# Minibinder variants against an Oxyuridae SH2 domain-containing protein

The target was an SH2 domain-containing protein from Oxyuridae, possibly just one domain of it.

Target sequence: MFCRTNGIFLGREGYFERDFIHYDVDRVLAEGRLINCDVGTFLIRLRQNNSLALSIRATKKVLHIKLEIKNNFPTFKLHNNLWVLGEGPSFTSIASVIRYYRTHPLPIRGADHVLLRTPILAANSF

Starting binder: NEELEREVDRLIEEYIEAIREERRRPGPAERRVIALAREILALLGKLPPDAEARKLAAMQERARAAAQ

This is the structural model for those sequences.
């Protein structure tokens, strides 16, 4: 089984949002799709509890990190979503999360300085 | 860009002051707090992600303190 990466040309925000999330890929399938990929290959998937996870090919194995929405401003509720990967900082979009972790270590034990590189997009997954 | 970061910083200061006003006297500044927050979040998304994360974290911390 060889690595299948598509959508290397990431640029359109609407395209990324709809095409990023794998609705039919659980943890086990994500591991199977990533294990033969280069370190830094990743995907975003829907978990059974309707939250998101980022799965990534790390140095020795595939790792999984929660990707959560927070709307936590004091005084007033905002309808804008803030995105947080694991226990990391907040961002205004998933695109900002991805851009940040291309140059910053992932917020998970065992990542060993792994950075996000190549996404597997849902629109072209098998 | 340095000019965009300065504009964001100015708006954050206005936002924090609006929160303080709303804490002292509820009502009059409410719409302004909401409008400033929305504008700041939109501009934050245009910054490099390091700056976005740093300013957002500082904004949330200061807003929390101002609301107490």
């Amino acid at each position: 089984m060889f690595c299948r990466t598509n959508g290397i040309f990431l640029g359109r925000e609407g395209y990324f949002e709809r095409d990023f999330i794998h609705y039919d890929v659980d943890r086990v399938l994500a591991e199977g799709r990533l294990i033969n990929c280069d370190v830094g290959t990743f995907l975003i998937r829907l978990r059974q509890n309707n939250s998101l996870a980022l799965s990534i090919r790390a140095t020795k194995k595939v790792l999984h990190i929660k990707l959560e929405i927070k709307n936590n401003f004091p005084t007033f509720k905002l309808h804008n979503n803030l995105w947080v990967l694991g226990e990391g900082p907040s961002f205004t979009s998933i695109a900002s999360v991805i851009r940040y972790y291309r140059t910053h270590p992932l917020p998970i034990r065992g990542a060993d300085h792994v950075l996000l590189r190549t996404p597997i997009l849902a629109a072209n997954s098998f | 860009n340095e000019e965009l970061e300065r504009e964001v910083d100015r708006l954050i200061e206005e936002y924090i002051e609006a929160i303080r006003e709303e804490r002292r006297r509820p009502g009059p500044a409410e719409r302004r707090v909401i409008a400033l927050a929305r504008e700041i979040l939109a501009l934050l998304g245009k910054l490099p992600p390091d700056a976005e994360a740093r300013k957002l974290a500082a904004m949330q911390e200061r807003a929390r303190a101002a609301a107490q």

All structures and outcomes here were computed by prediction, and none was measured.

## The rim of the interface

The first variant combined A57E and A63M in the binder's third helix, where neither alanine touched the target consistently. Predicted binding was much weaker. The binder could no longer be placed reliably, and the old contacts offered no explanation.

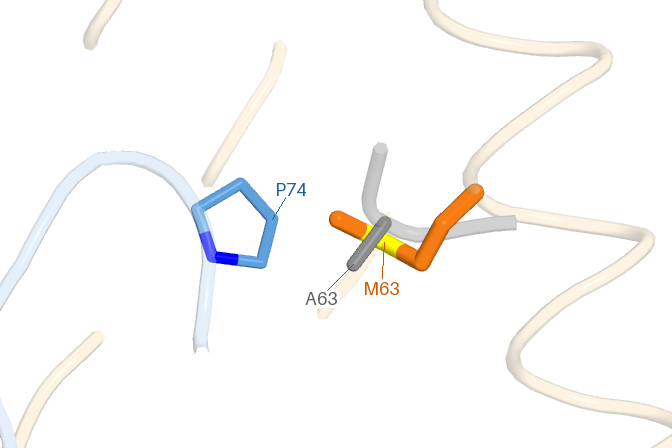
A63M near target Pro74, overlaid on the earlier pose, with the old side chain gray, the new one orange and the target blue. In every panel, a dashed line is a polar contact in that particular model; only those that persist from model to model count as bonds in the text.

Next came E22F, E30Q and P48Y. Binder Glu22 grazed target Phe76, Glu30 had no regular partner, and loop residue Pro48 brushed target Arg99. The set was computed to be highly unfavorable, leaving the pose uncertain. Losing the proline may have loosened the approach to helix 3, but no swap was tested separately.

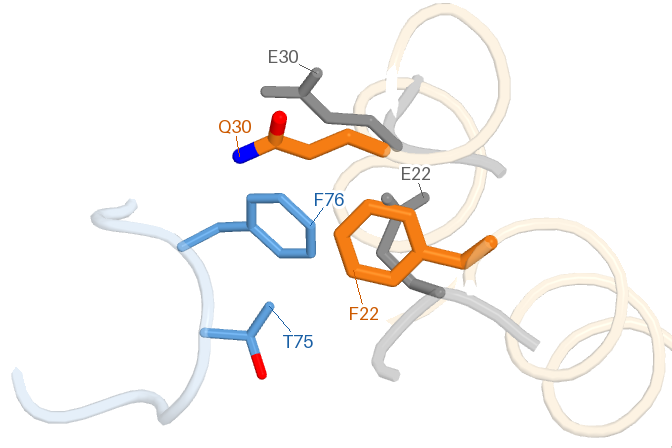
E22F and E30Q on the earlier pose, with target Thr75 and Phe76.

## Around target Thr92 and Phe73

E52N shortened a helix 3 glutamate that lay against target Phe91 and Thr92, hydrogen-bonding to Ser96 and to both the backbone and side chain of Thr92. Predicted binding became far weaker, with no dependable pose. Asparagine probably lacked the reach and charge to serve those donors together.

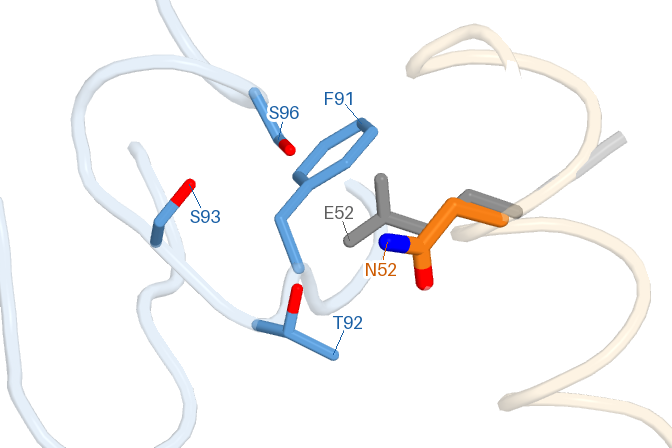
E52N on the earlier pose, with target Phe91, Thr92, Ser93 and Ser96.

Y15F removed the hydroxyl from a helix 1 tyrosine that only skimmed target Phe73. This small change was computed to be very unfavorable. No clear binding arrangement emerged, which so faint a contact could not explain.

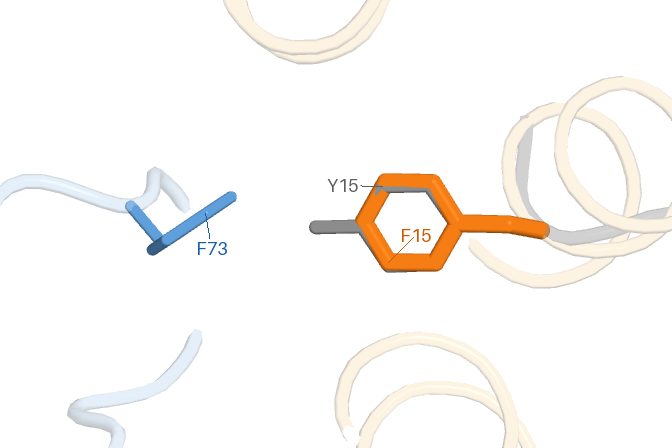
Y15F on the earlier pose, beside target Phe73.

D50E and E52K altered binder Asp50, which hydrogen-bonded to target His104, and the glutamate at Thr92 and Ser96. Much weaker predicted binding followed, and the placement was unreliable. Lysine cannot accept hydrogen bonds as a carboxylate does, making it the likelier cause.

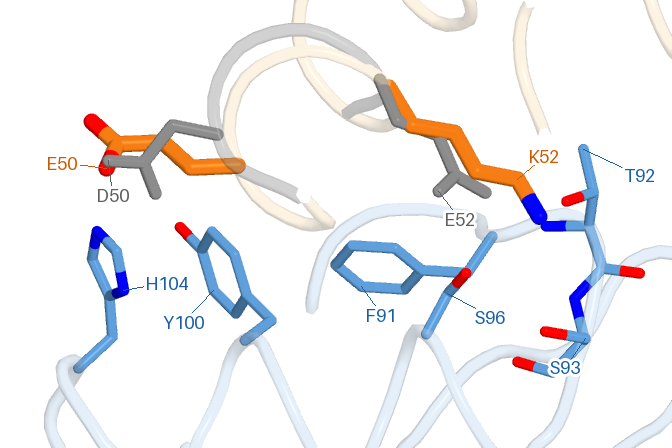
D50E and E52K on the earlier pose, with target Thr92, Ser96, Tyr100 and His104.

## Helix 3 along target Phe91 and Tyr100

L56T replaced a binder leucine nestled against Leu82, on a target strand, and the loop residues Ser90 and Phe91. Predicted binding was weaker. The threonine merely grazed Ser90, and binder Glu52 lost its packing against Thr92, although binder Gln60 picked up target Asn72. A shorter, more polar side chain probably left this hydrophobic patch underfilled.

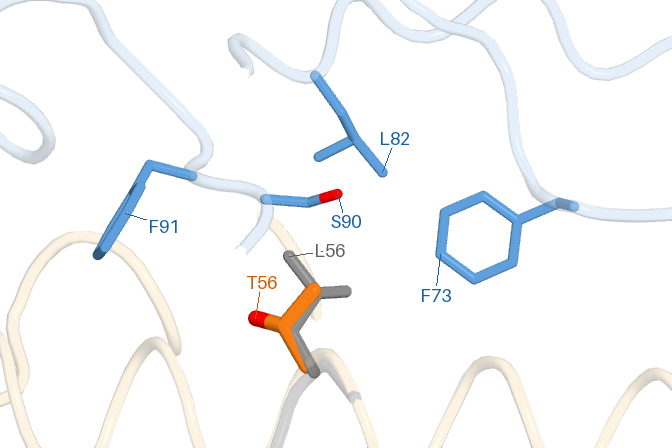
L56T among target Phe73, Leu82, Ser90 and Phe91.

Another variant joined E22K, P48R and P49L. Binder Glu22 and Pro48 lightly touched target Phe76 and Arg99, respectively, while Pro49, at the start of helix 3, rested on the target's helical Arg99 and Tyr100. The combination was computed to be strongly unfavorable and gave no trustworthy pose. Removing both prolines and putting a positive charge near Arg99 could each have contributed.

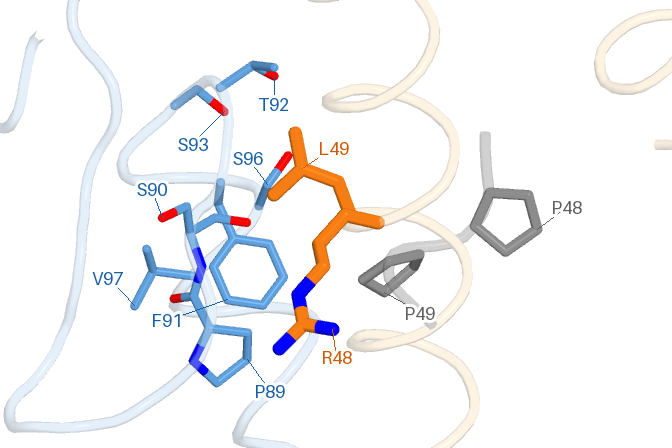
P48R and P49L on the earlier pose, with target Phe91, Thr92, Ser96 and Val97.

P49L was then tried alone, at the same contact with Arg99 and Tyr100. Predicted binding weakened, though less severely. Leucine kept both partners and added target Ser96, and binder Ala67 reached target Pro74, but Glu52 again lost its packing against Thr92. Proline's compact ring may help seat this end of the helix.

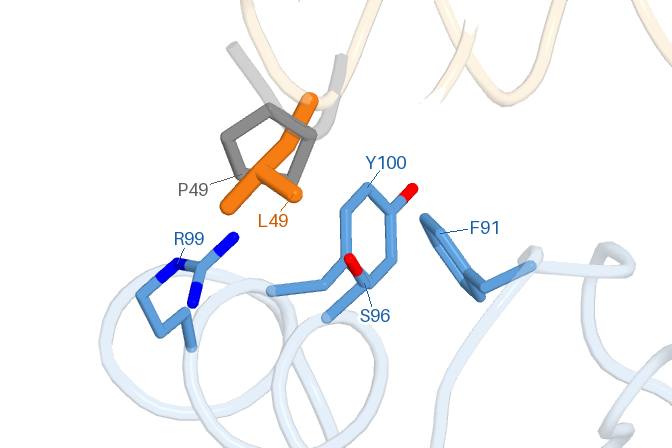
P49L with target Phe91, Ser96, Arg99 and Tyr100.

E52G, A53V and M59K all fell in helix 3. Besides the hydrogen-bonding glutamate, they replaced Ala53, against target Pro89 and Phe91, and Met59, against target Phe73. Predicted binding came out far weaker, without a well-defined complex. Glycine removed the carboxylate entirely, though crowding from valine or a charge beside Phe73 might also have mattered.

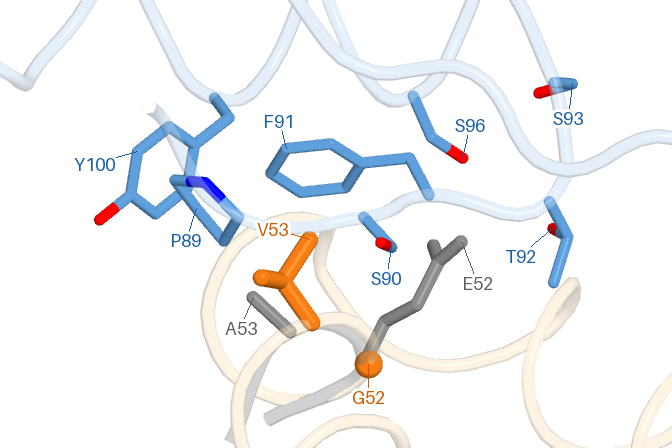
E52G and A53V on the earlier pose, with target Pro89, Phe91, Thr92 and Ser96.

I34F, E52K and A53I changed the same glutamate and alanine, plus a helix 2 isoleucine that brushed target Leu78. They were computed to be very unfavorable, and the binder's position was again unresolved. The lost carboxylate was a plausible cause, and isoleucine may have been too bulky beside Phe91.

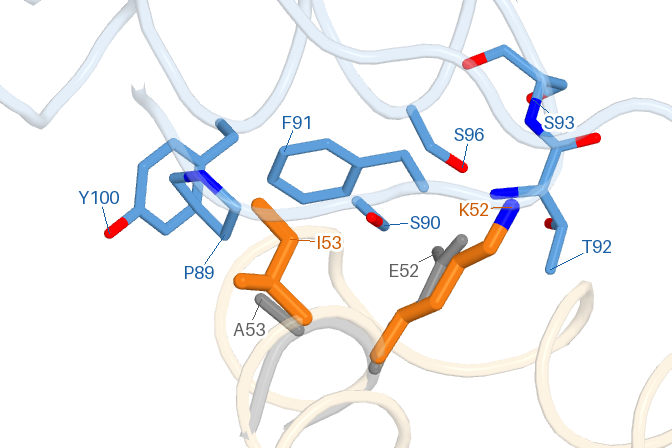
E52K and A53I on the earlier pose, with target Pro89, Phe91, Thr92 and Ser96.

## The target loop from Asn72 to Asn80

Y15L, M59I and A63Y came together. Binder Tyr15 skimmed target Phe73, Met59 lay against it, and Ala63 had no lasting contact. Predicted binding was stronger, making this the best design so far. Leu15 made no regular contact, Ile59 touched Phe73 and Pro74, and Tyr63 also met Pro74. On helix 2, Glu30 formed a salt bridge with target Lys77, which Ile34 also reached, while binder Val33 left Phe76 and Gln60 left Phe73. The binder may have settled better against the loop, but no single swap could be credited.

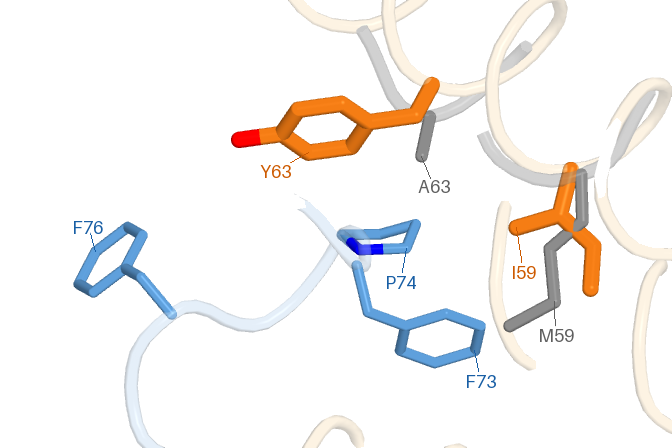
M59I and A63Y with target Phe73, Pro74 and Phe76.

On that background, L41A and E52D shortened a helix 2 leucine touching target Phe73 and Asn80, and the glutamate bonded to Thr92 and Ser96. The pair was computed to be highly unfavorable, with no credible pose. Aspartate kept the charge, so reach may matter too, although losing the leucine could have been enough.

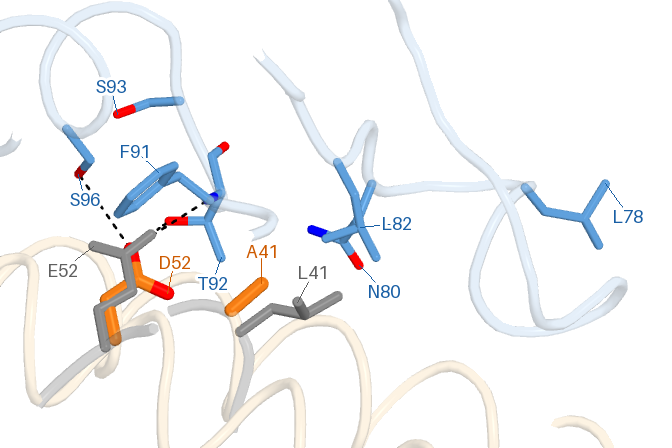
L41A and E52D with target Asn80, Phe91, Thr92 and Ser96.

D50E returned, now with Q60L. Binder Asp50 hydrogen-bonded to target His104, and Gln60 just reached target Asn72. The result was stronger predicted binding, and both swaps were kept. Glu50 lay against Tyr100 and His104 without the hydrogen bond, while Leu60 contacted Asn72, Phe73 and Leu82. Leucine plausibly extended the hydrophobic patch beside binder Leu56, though its share was not isolated. Glu50's presence here also pointed toward E52K as the problem in the earlier pairing.

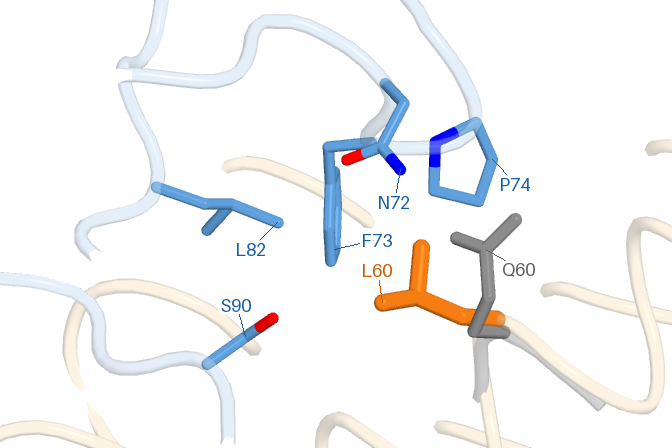
Q60L with target Asn72, Phe73, Pro74 and Leu82.

Y63A restored the original alanine in place of the binder tyrosine resting on target Pro74. The swap was computed to be favorable and was carried forward. Ala63 only grazed target Thr75, but binder Ile19 now met Phe76 and Ala67 met Thr75. Removing the ring perhaps let the loop approach more closely, and suggested that the earlier gain owed more to Y15L or M59I.

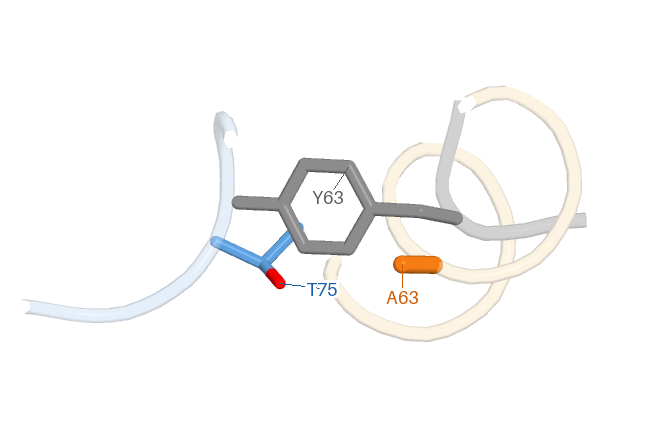
Y63A near target Thr75, with the old binder overlaid on the new pose.

L41M, P49M and R64Q replaced the binder's leucine at target Phe73 and Asn80, its proline at Arg99 and Tyr100, and a helix 3 arginine brushing Thr75. Predicted binding was much weaker. Met41 kept only Asn80, Met49 retained the proline's partners, and Gln64 made no persistent contact. Binder Ala37 gained target Leu78 and Glu50 hydrogen-bonded to His104, but Arg38 left Leu78 and Glu52 lost its packing against Thr92. That loss echoed P49L, again suggesting a seating role for proline, though the other swaps may have contributed.

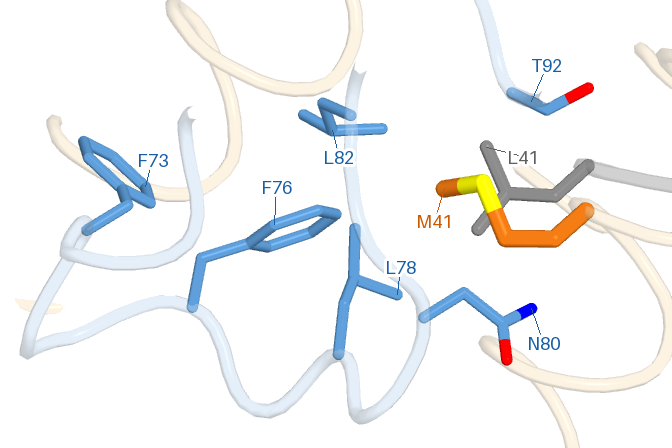
L41M with target Phe73, Leu78, Asn80 and Leu82.

R38P put proline into helix 2, where arginine lay against target Leu78. Predicted binding was essentially unchanged, and the swap was not kept. Pro38 just brushed target Asn80, binder Leu41 gained Thr92 and Ala63 gained Pro74, while Leu56 lost Phe73. These shifts may have balanced out, despite proline's tendency to disrupt helices.

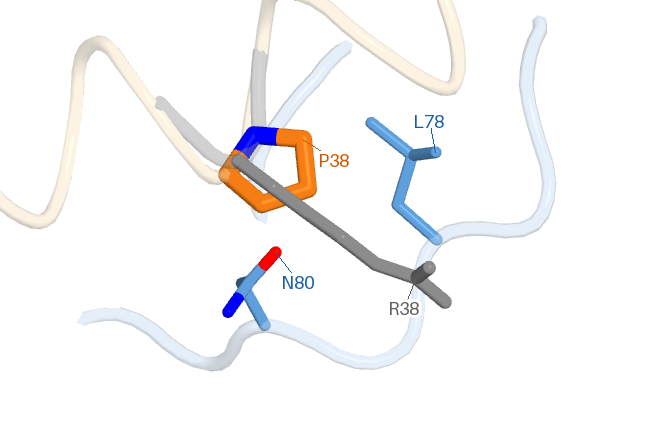
R38P with target Leu78 and Asn80.

## The whole interface

The best design overall carried Y15L, D50E, M59I and Q60L. Its predicted binding was far stronger than the starting binder's, and its interface was modelled with confidence.

Final binder: NEELEREVDRLIEELIEAIREERRRPGPAERRVIALAREILALLGKLPPEAEARKLAAILERARAAAQ

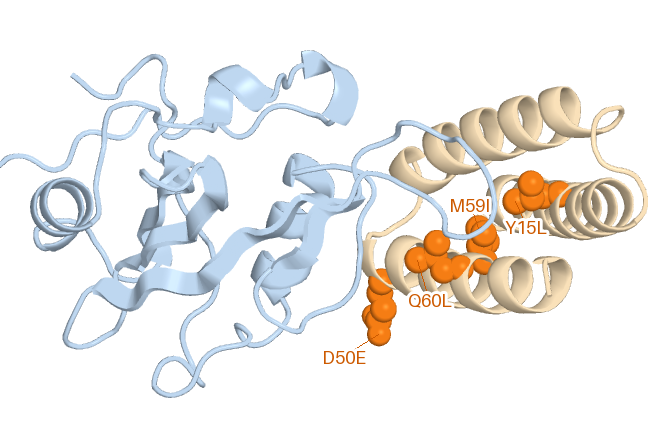
The final complex, with the target pale blue, the binder pale orange and side chains changed from the start as orange spheres.

The predictions favored glutamate at binder position 52, hydrogen-bonding to target Thr92 and Ser96. Every variant that replaced it had far weaker predicted binding, although only asparagine was tested alone. Nearby, they favored proline at 49 against target Arg99 and Tyr100, with Glu50 accepted beside His104. Small Ala53 seemed to suit target Pro89 and Phe91, but larger residues were tried only alongside the loss of Glu52.

They also favored aliphatic side chains around target Phe73 and Leu82, supplied by binder Leu41, Leu56, Ile59 and Leu60, with the most direct evidence for Leu56. Binder Ile19, Val33 and Ala37 covered target Phe76, though they were never varied. The changes to avoid, on these predictions, were replacing Glu52, making position 56 short and polar, trading Pro49 for a longer hydrophobic residue, and placing phenylalanine at 15 or a bulky ring at 63.